User: The target is a PEP-utilizing enzyme from Bacillota: MPLTGQGRRNGRILTRPEDGDQLQPGEILVTSTTNIGWTPLFPKAAAIVTDVGAPLSHAAIVARELGIPVVVGCGDATAKLVTGDRIVVDGGQGTVRILEKIRESEDQTES
The starting binder is a nanobody: DVQLVESGGGLVQPGGSLRLSCAASESIAGILMLAWYRQGPGEQRELVAVIFSGGVTEYADSVKGRFTISRDNAKNMVYLLMSNLRPEDTAVYYCNRIGGSPWGQGTQVTVSS

Here is the predicted structure of the unmutated complex.
Amino acid sequence: MPLTGQGRRNGRILTRPEDGDQLQPGEILVTSTTNIGWTPLFPKAAAIVTDVGAPLSHAAIVARELGIPVVVGCGDATAKLVTGDRIVVDGGQGTVRILEKIRESEDQTES
Amino acid sequence: DVQLVESGGGLVQPGGSLRLSCAASESIAGILMLAWYRQGPGEQRELVAVIFSGGVTEYADSVKGRFTISRDNAKNMVYLLMSNLRPEDTAVYYCNRIGGSPWGQGTQVTVSS
């Protein structure tokens, strides 16, 4: 089932809200957890993914208010994903799928 | 750009209460997120409270349980009710939309120790 926000999106892994200028409009924000300091970044994101959280966590509440797809409590999203991975977020089913892993130049030269 | 003018600051004793007001030059009904920030002496401006168009609110841990943000879309007003004030709450308080510019002049709140 297609996700709200349609199409392929790059993941953006951030560990601190202070790095929010790196988030490009339409990217998927991936981080460990969020609080009020992260709230100003949410409008730029096509979706939000967090390692930690429950249905009433900060990320889930804010994303719902803004109408943005969100998956919280993934556990290892920040460990499995790197900035530039193309991913699809289904907020309704609570899933994150990797469409295409970005490879750094050393990895991509193998094939 | 919406202009936002803060007022209601003043000198208050610890434990006291104060209500800040923020008057907008245009309708705020369509603004998804309105907020109060504060900046203490020598400090960076910090976000202390947000109110969403749907009425949901969120607060910085330092003020949770003591401050209440509200909005009145009909009057184009945003408020911050501050209770149980502490010397640490001394700051210039600013109202703005999230991501908005420019900043108003703010309103000084001073909590005497």
């Amino acid at each position: 089932m297609p996700l709200t926000g349609q199409g392929r999106r790059n993941g953006r892994i951030l560990t601190r809200p202070e790095d929010g200028d790196q988030l490009q409009p339409g990217e998927i924000l991936v981080t460990s957890t969020t609080n009020i300091g992260w709230t100003p970044l949410f409008p730029k994101a096509a979706a939000i993914v967090t390692d930690v959280g429950a249905p009433l966590s900060h990320a889930a509440i804010v994303a719902r208010e803004l109408g943005i797809p969100v998956v919280v409590g993934c556990g290892d999203a920040t460990a499995k994903l790197v900035t530039g991975d193309r991913i699809v977020v289904d907020g309704g089913q609570g899933t994150v799928r990797i469409l295409e892993k970005i490879r750094e130049s050393e990895d991509q030269t193998e094939s | 750009d919406v202009q936002l003018v803060e007022s209601g600051g003043g000198l208050v004793q610890p434990g006291g209460s104060l209500r800040l007001s923020c008057a907008a030059s245009e309708s705020i009904a369509g603004i998804l997120m309105l907020a109060w920030y504060r900046q203490g002496p020598g400090e960076q401006r910090e976000l202390v409270a947000v109110i969403f168009s749907g009425g949901v609110t969120e607060y910085a841990d330092s003020v949770k349980g003591r401050f209440t943000i509200s909005r009145d879309n009909a009057k184009n007003m945003v408020y911050l009710l501050m209770s149980n004030l502490r010397p640490e709450d001394t700051a210039v308080y600013y109202c703005n939309r999230i991501g908005g510019s420019p900043w108003g002049q703010g309103t000084q709140v001073t909590v005497s120790s």
Where do they meet?

Model: The site is a helical, largely nonpolar surface. From the binder's CDR1, Leu32 and Met33 lie against target Leu66, and Met33 also reaches Pro43. In CDR2, Val50, Phe52, Val56 and Glu58 together cover target Ile36, Thr39, His58, Val62, Glu65 and Leu66. Framework Leu47 meets target Ile36 and Pro40, and Ile98 of CDR3 also rests on Pro40. Numbering is sequential along each chain, not by an antibody scheme.

All structures and outcomes here are computed predictions, untested by experiment.

User: What does Y59L do to the binder?

Model: Tyr59 in CDR2 only grazes target Ile36. The replacement is predicted to be neutral, so the starting sequence remains the working design. Leucine makes the same marginal contact, suggesting that the ring adds little.

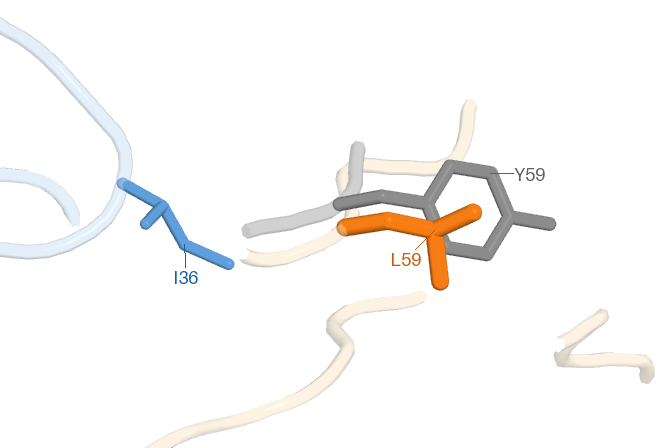
Y59L beside target Ile36, with the old side chain gray, the new one orange and target residues blue. Here and below, any dashes link polar atoms that lie close in one sampled model; only those that persist from model to model count as bonds in the text.

User: What about V56T?

Model: Val56 in CDR2 rests against target Glu65. Computed binding holds steady, and valine stays. The similarly shaped threonine keeps that contact and adds a hydrogen bond to Glu65, while binder Leu32 loses touch with target Leu66. The new bond may only repay the cost of displacing water.

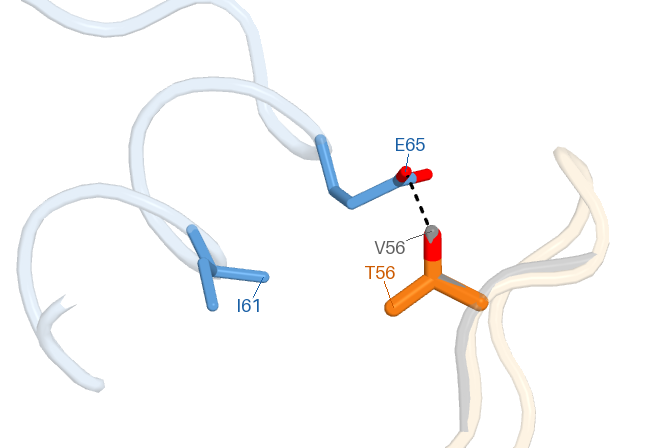
V56T with target Ile61 and Glu65.

User: And removing a side chain with Y59G?

Model: Tyr59 has just its glancing contact with target Ile36. This variant is about level by the score and is not kept. Glycine still skims Ile36, so this side chain seems to matter little to the interface.

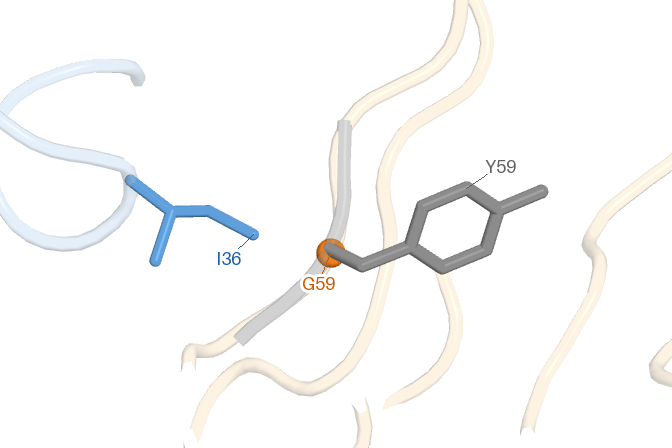
Y59G near target Ile36.

User: What happens with M33V and E58Y together?

Model: Met33 lies on target Pro43 and Leu66. Binder Glu58 contacts target Ile36 and Thr39 and hydrogen-bonds to Thr39 and His58. Computed binding drops sharply, and the pair is discarded. The variant cannot be placed reliably on the target. Valine may be too short or tyrosine too bulky, but their effects cannot be separated.

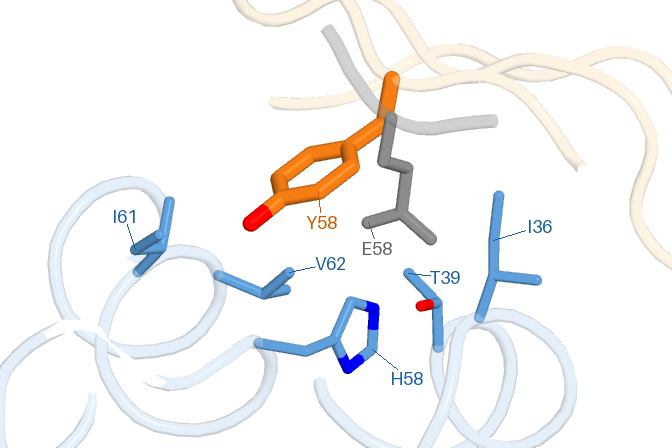
E58Y among target Ile36, Thr39, His58, Ile61 and Val62.

User: How does V50Y fare?

Model: Val50 in CDR2 sits against target Ile36. Tyrosine is predicted to be strongly deleterious, so valine stays. No dependable binding geometry emerges, perhaps because a large ring cannot fit where a compact side chain sits.

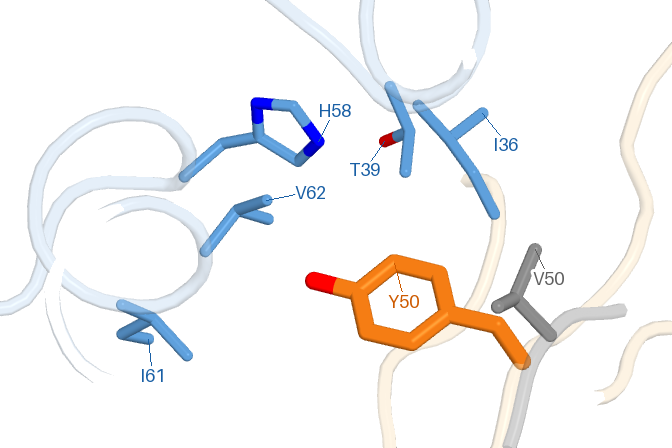
V50Y with target Ile36, Thr39, His58, Ile61 and Val62.

User: What about F52D?

Model: Phe52 in CDR2 spans target Val62, Glu65 and Leu66. The variant is predicted to bind far more weakly and is dropped. Its placement is uncertain, but aspartate would remove a broad nonpolar surface and bring a negative charge near Glu65, both plausible costs.

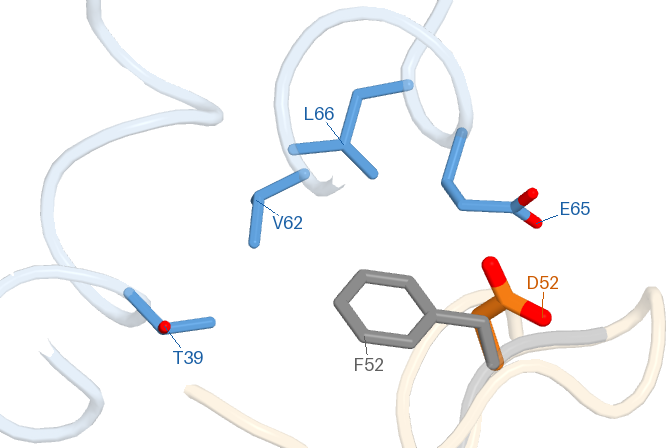
F52D overlaid on the working design's pose, with target Thr39, Val62, Glu65 and Leu66.

User: What does G99N do?

Model: Gly99 in CDR3 has no consistent contact with the target. Computed binding goes up, and G99N enters the working design. Asn99 hydrogen-bonds to the backbone of target Pro40. Proline has no backbone NH, so the side-chain amide presumably donates to its carbonyl, adding an anchor beside binder Ile98.

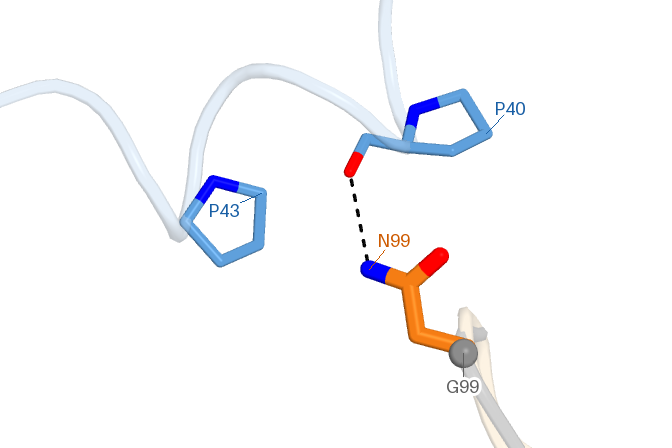
G99N beside target Pro40 and Pro43.

User: And L32K?

Model: Leu32 leans on target Leu66. The replacement is predicted to be beneficial and is carried forward with Asn99. Lysine only brushes Leu66, so the contacts do not explain the gain. A positive charge in the neighborhood of target Glu65 is one possibility.

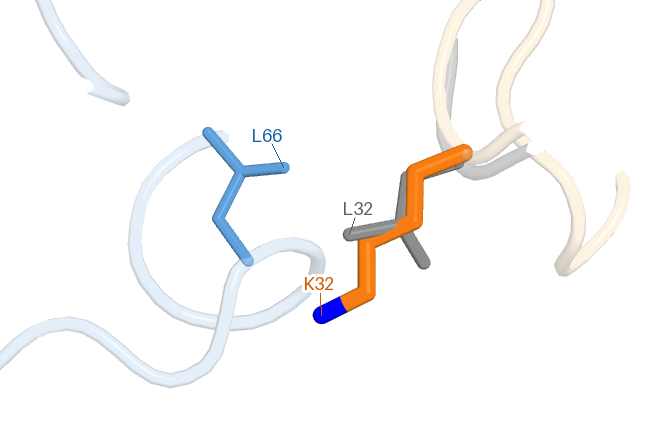
L32K next to target Leu66.

User: What about V50F with N99T?

Model: Val50 touches target Ile36, and Asn99 bonds to the backbone of target Pro40. The variant is far inferior by the score and is set aside. Phe50 reaches target Ile36, Thr39 and Pro40, while Thr99 makes no lasting contact. The lost bond, crowding by the ring, or both may be responsible. Crowding would also fit V50Y.

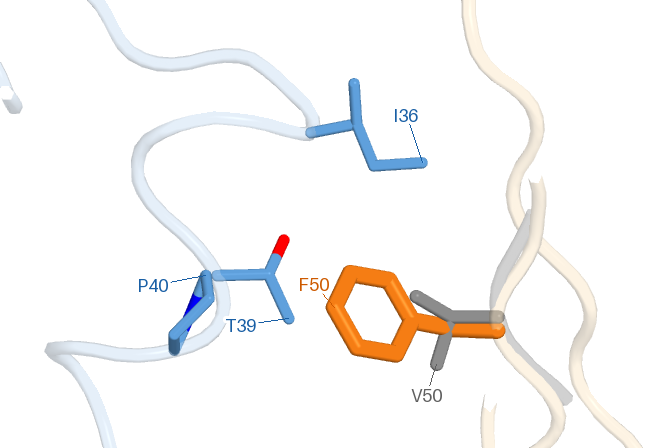
V50F with target Ile36, Thr39 and Pro40.

User: How does V56T behave in the current working design?

Model: Val56 still rests on target Glu65. The replacement is again predicted to be neutral and is left out. Thr56 touches and hydrogen-bonds to Glu65, and binder Lys32 settles against target Leu66. An added hydrogen bond evidently need not raise computed binding.

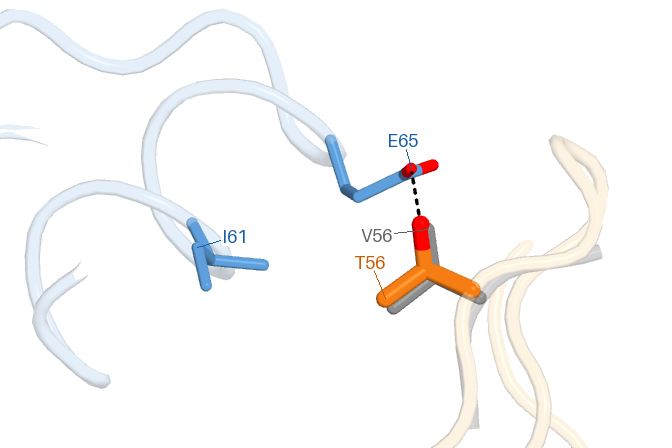
V56T near target Ile61 and Glu65.

User: What does F52I do?

Model: Phe52 covers target Val62, Glu65 and Leu66. Computed binding goes down, so phenylalanine stays. Isoleucine keeps Val62 and Glu65 but misses Leu66. Elsewhere, binder Met33 gains target Thr39, binder Val56 gains target Ile61, and the backbone of binder Gly54 bonds to Glu65. Isoleucine costs less than aspartate, probably because it is nonpolar, yet it seems unable to match the broad ring.

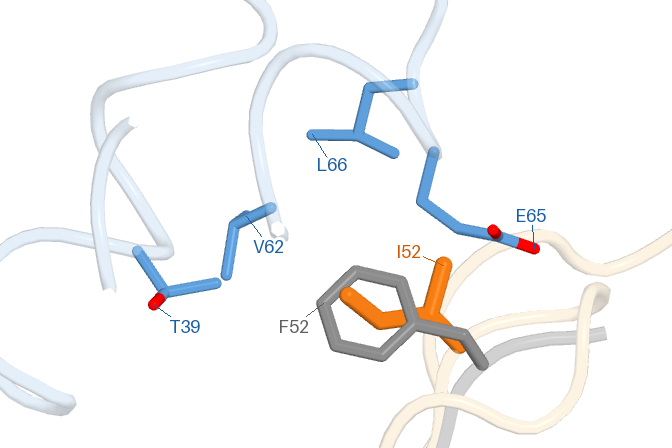
F52I with target Thr39, Val62, Glu65 and Leu66.

User: And M33K?

Model: Met33 bridges target Pro43 and Leu66. This variant is predicted to bind much more weakly and is not kept. It has no trustworthy docked arrangement. Lysine is long and flexible like methionine, so the likely problem is placing its charge against a nonpolar patch.

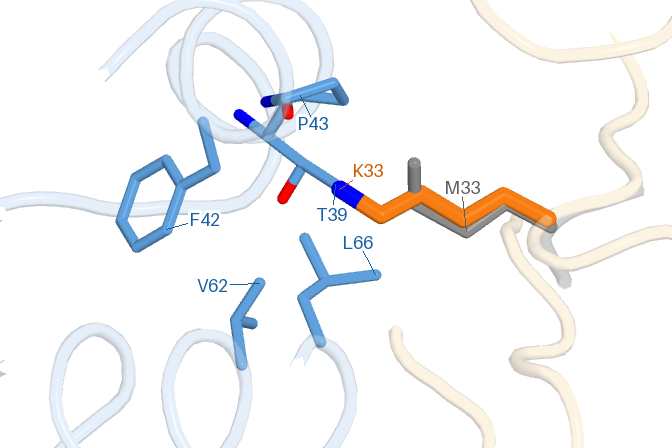
M33K overlaid on the working design's pose, with target Thr39, Phe42, Pro43, Val62 and Leu66.

User: What about I98S?

Model: Ile98 lies against target Pro40. Serine is predicted to be deleterious, and isoleucine stays. Ser98 merely grazes target Pro43, and binder Asn99 loses its bond to Pro40. Binder Met33 trades target Leu66 for Thr39, while binder Lys32 picks up Leu66. Isoleucine probably both covers the proline ring and steadies its own neighbor for hydrogen bonding.

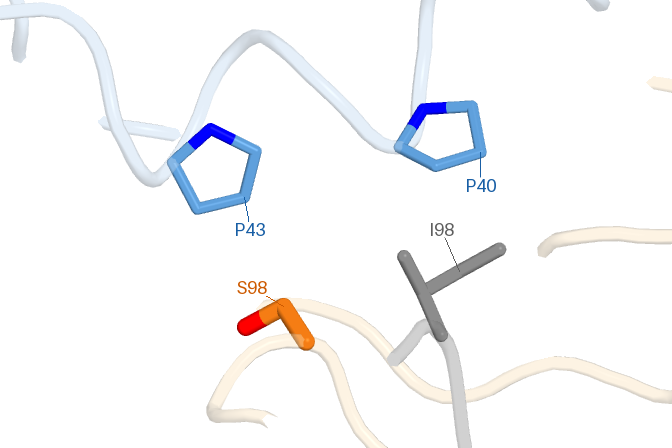
I98S beside target Pro40 and Pro43.

User: How do F52T and G54S fare together?

Model: Phe52 spans target Val62, Glu65 and Leu66, while Gly54 in CDR2 hardly reaches Glu65. Computed binding falls steeply, and the pair is dropped. Thr52 retains only Glu65, to which Ser54 hydrogen-bonds. Binder Val56 shifts from target Glu65 to Ile61, and binder Glu58 loses its packing against target Thr39 and its bond to His58. Losing the ring is the likelier cause, given the other Phe52 variants.

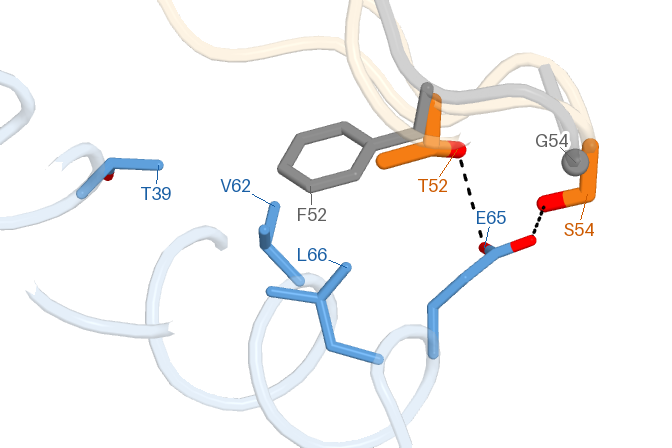
F52T and G54S with target Thr39, Val62, Glu65 and Leu66.

User: What about K32L with E58D?

Model: Lys32 brushes target Leu66, and Glu58 engages target Ile36, Thr39 and His58. The pair is far inferior by the score, leaving the working design unchanged. Leu32 returns to Leu66 as binder Phe52 loses it. Asp58 keeps Ile36 and the His58 bond but no longer reaches Thr39. Undoing L32K probably costs something, and the shorter acid may add to that.

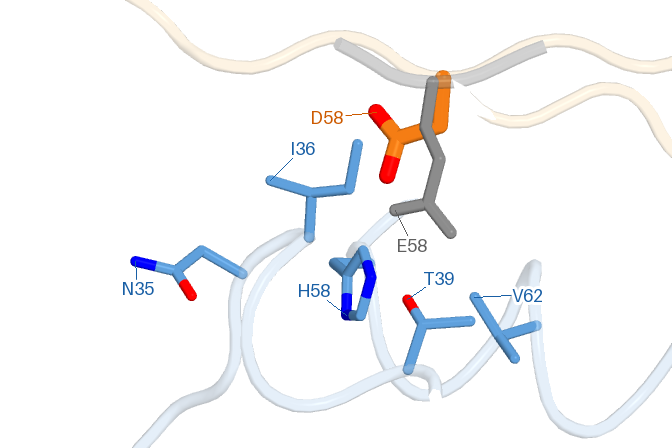
E58D among target Asn35, Ile36, Thr39, His58 and Val62.

User: And E58K with Y59H?

Model: Glu58 hydrogen-bonds to target Thr39 and His58 and lies on Ile36, which binder Tyr59 only skims. The combination is predicted to be strongly deleterious and is discarded. Its contacts cannot be assigned reliably. Since other replacements at binder position 59 are neutral, suspicion falls on lysine's positive charge, though it is not isolated here.

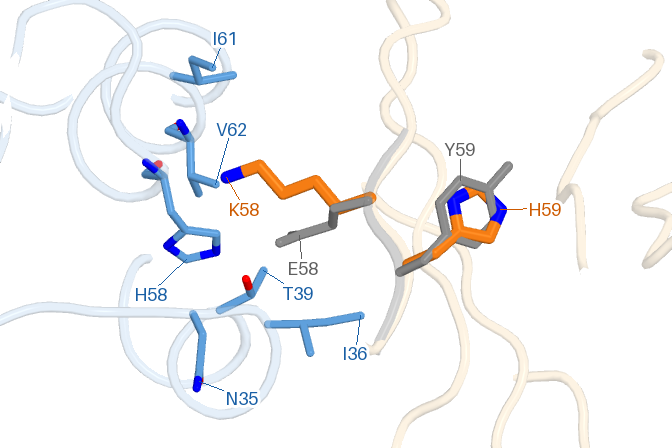
E58K and Y59H overlaid on the working design's pose, with target Asn35, Ile36, Thr39, His58, Ile61 and Val62.

User: What happens with G54S and E58I?

Model: Gly54 grazes target Glu65, and Glu58 sits against target Ile36 and Thr39, bonding to Thr39 and His58. The variant is predicted to bind more tightly, and both replacements join the working design. Ser54 hydrogen-bonds to Glu65, while Ile58 nestles against target Ile36, His58 and Ile61. Binder Lys32 now bonds to the Glu65 backbone and lies on target Leu66, which binder Phe52 releases. Nonpolar packing may outweigh glutamate's lost bonds by avoiding a partly buried charge, but neither replacement can be credited alone.

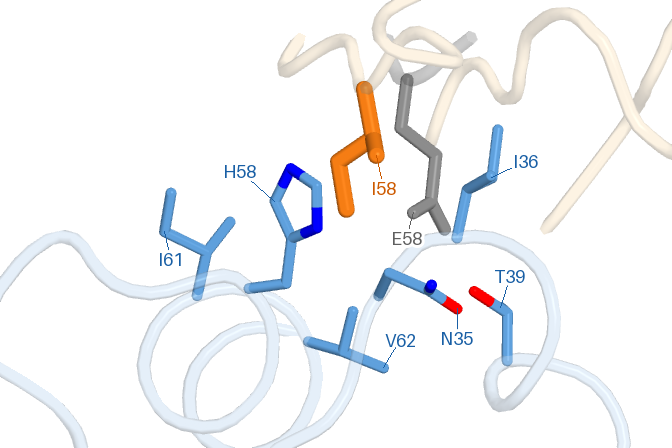
E58I among target Asn35, Ile36, Thr39, His58, Ile61 and Val62.

User: What about S54D with I58K?

Model: Ser54 bonds to target Glu65, and Ile58 contacts target Ile36, His58 and Ile61. Computed binding goes far down, so neither is kept. The variant finds no reliable placement. Aspartate may repel Glu65, and lysine may sit poorly among the isoleucines, in keeping with the earlier Lys58 variant.

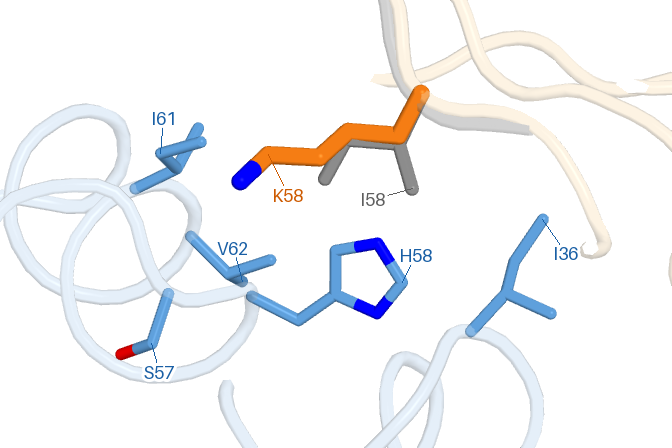
I58K overlaid on the working design's pose, with target Ile36, Ser57, His58, Ile61 and Val62.

User: Which design comes out best?

Model: It carries L32K, G54S, E58I and G99N: DVQLVESGGGLVQPGGSLRLSCAASESIAGIKMLAWYRQGPGEQRELVAVIFSSGVTIYADSVKGRFTISRDNAKNMVYLLMSNLRPEDTAVYYCNRINGSPWGQGTQVTVSS
It is far superior to the start by the score, and its interface is predicted with confidence.

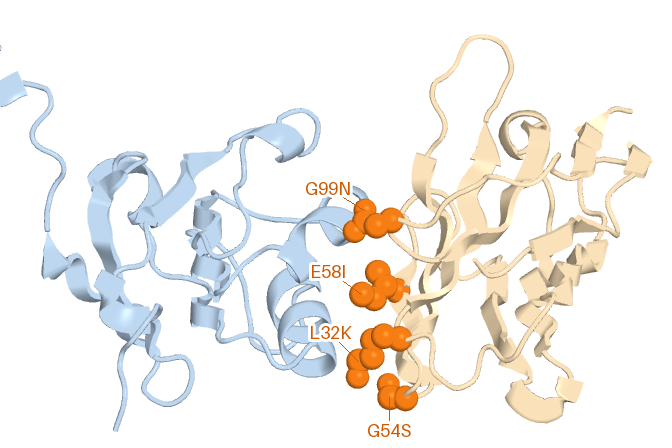
The final complex, with the target pale blue, the binder pale orange and side chains that differ from the start as orange spheres.

User: What does this target want from a binder?

Model: The predictions favor a nonpolar core. That means Met33 on target Pro43 and Leu66, Leu47 on target Ile36 and Pro40, a compact Val50 on target Ile36, an aromatic Phe52 over target Val62 and Glu65, and Ile98 on target Pro40.

Around it they favor hydrogen-bond donors: Asn99 for the backbone of target Pro40, and Lys32, which in the final design reaches the backbone of target Glu65. Ser54, bonding to Glu65, and Ile58, against target Ile36, His58 and Ile61, are favored as a pair. Binder position 56 accepts valine or threonine, and 59 tolerates leucine or glycine.

On the binder, the predictions disfavor lysine at 33, a bulky ring at 50, loss of the ring at 52 and a small polar residue at 98. Aspartate at 54 and lysine, tyrosine or aspartate at 58 also look unfavorable, though that evidence comes only from paired replacements.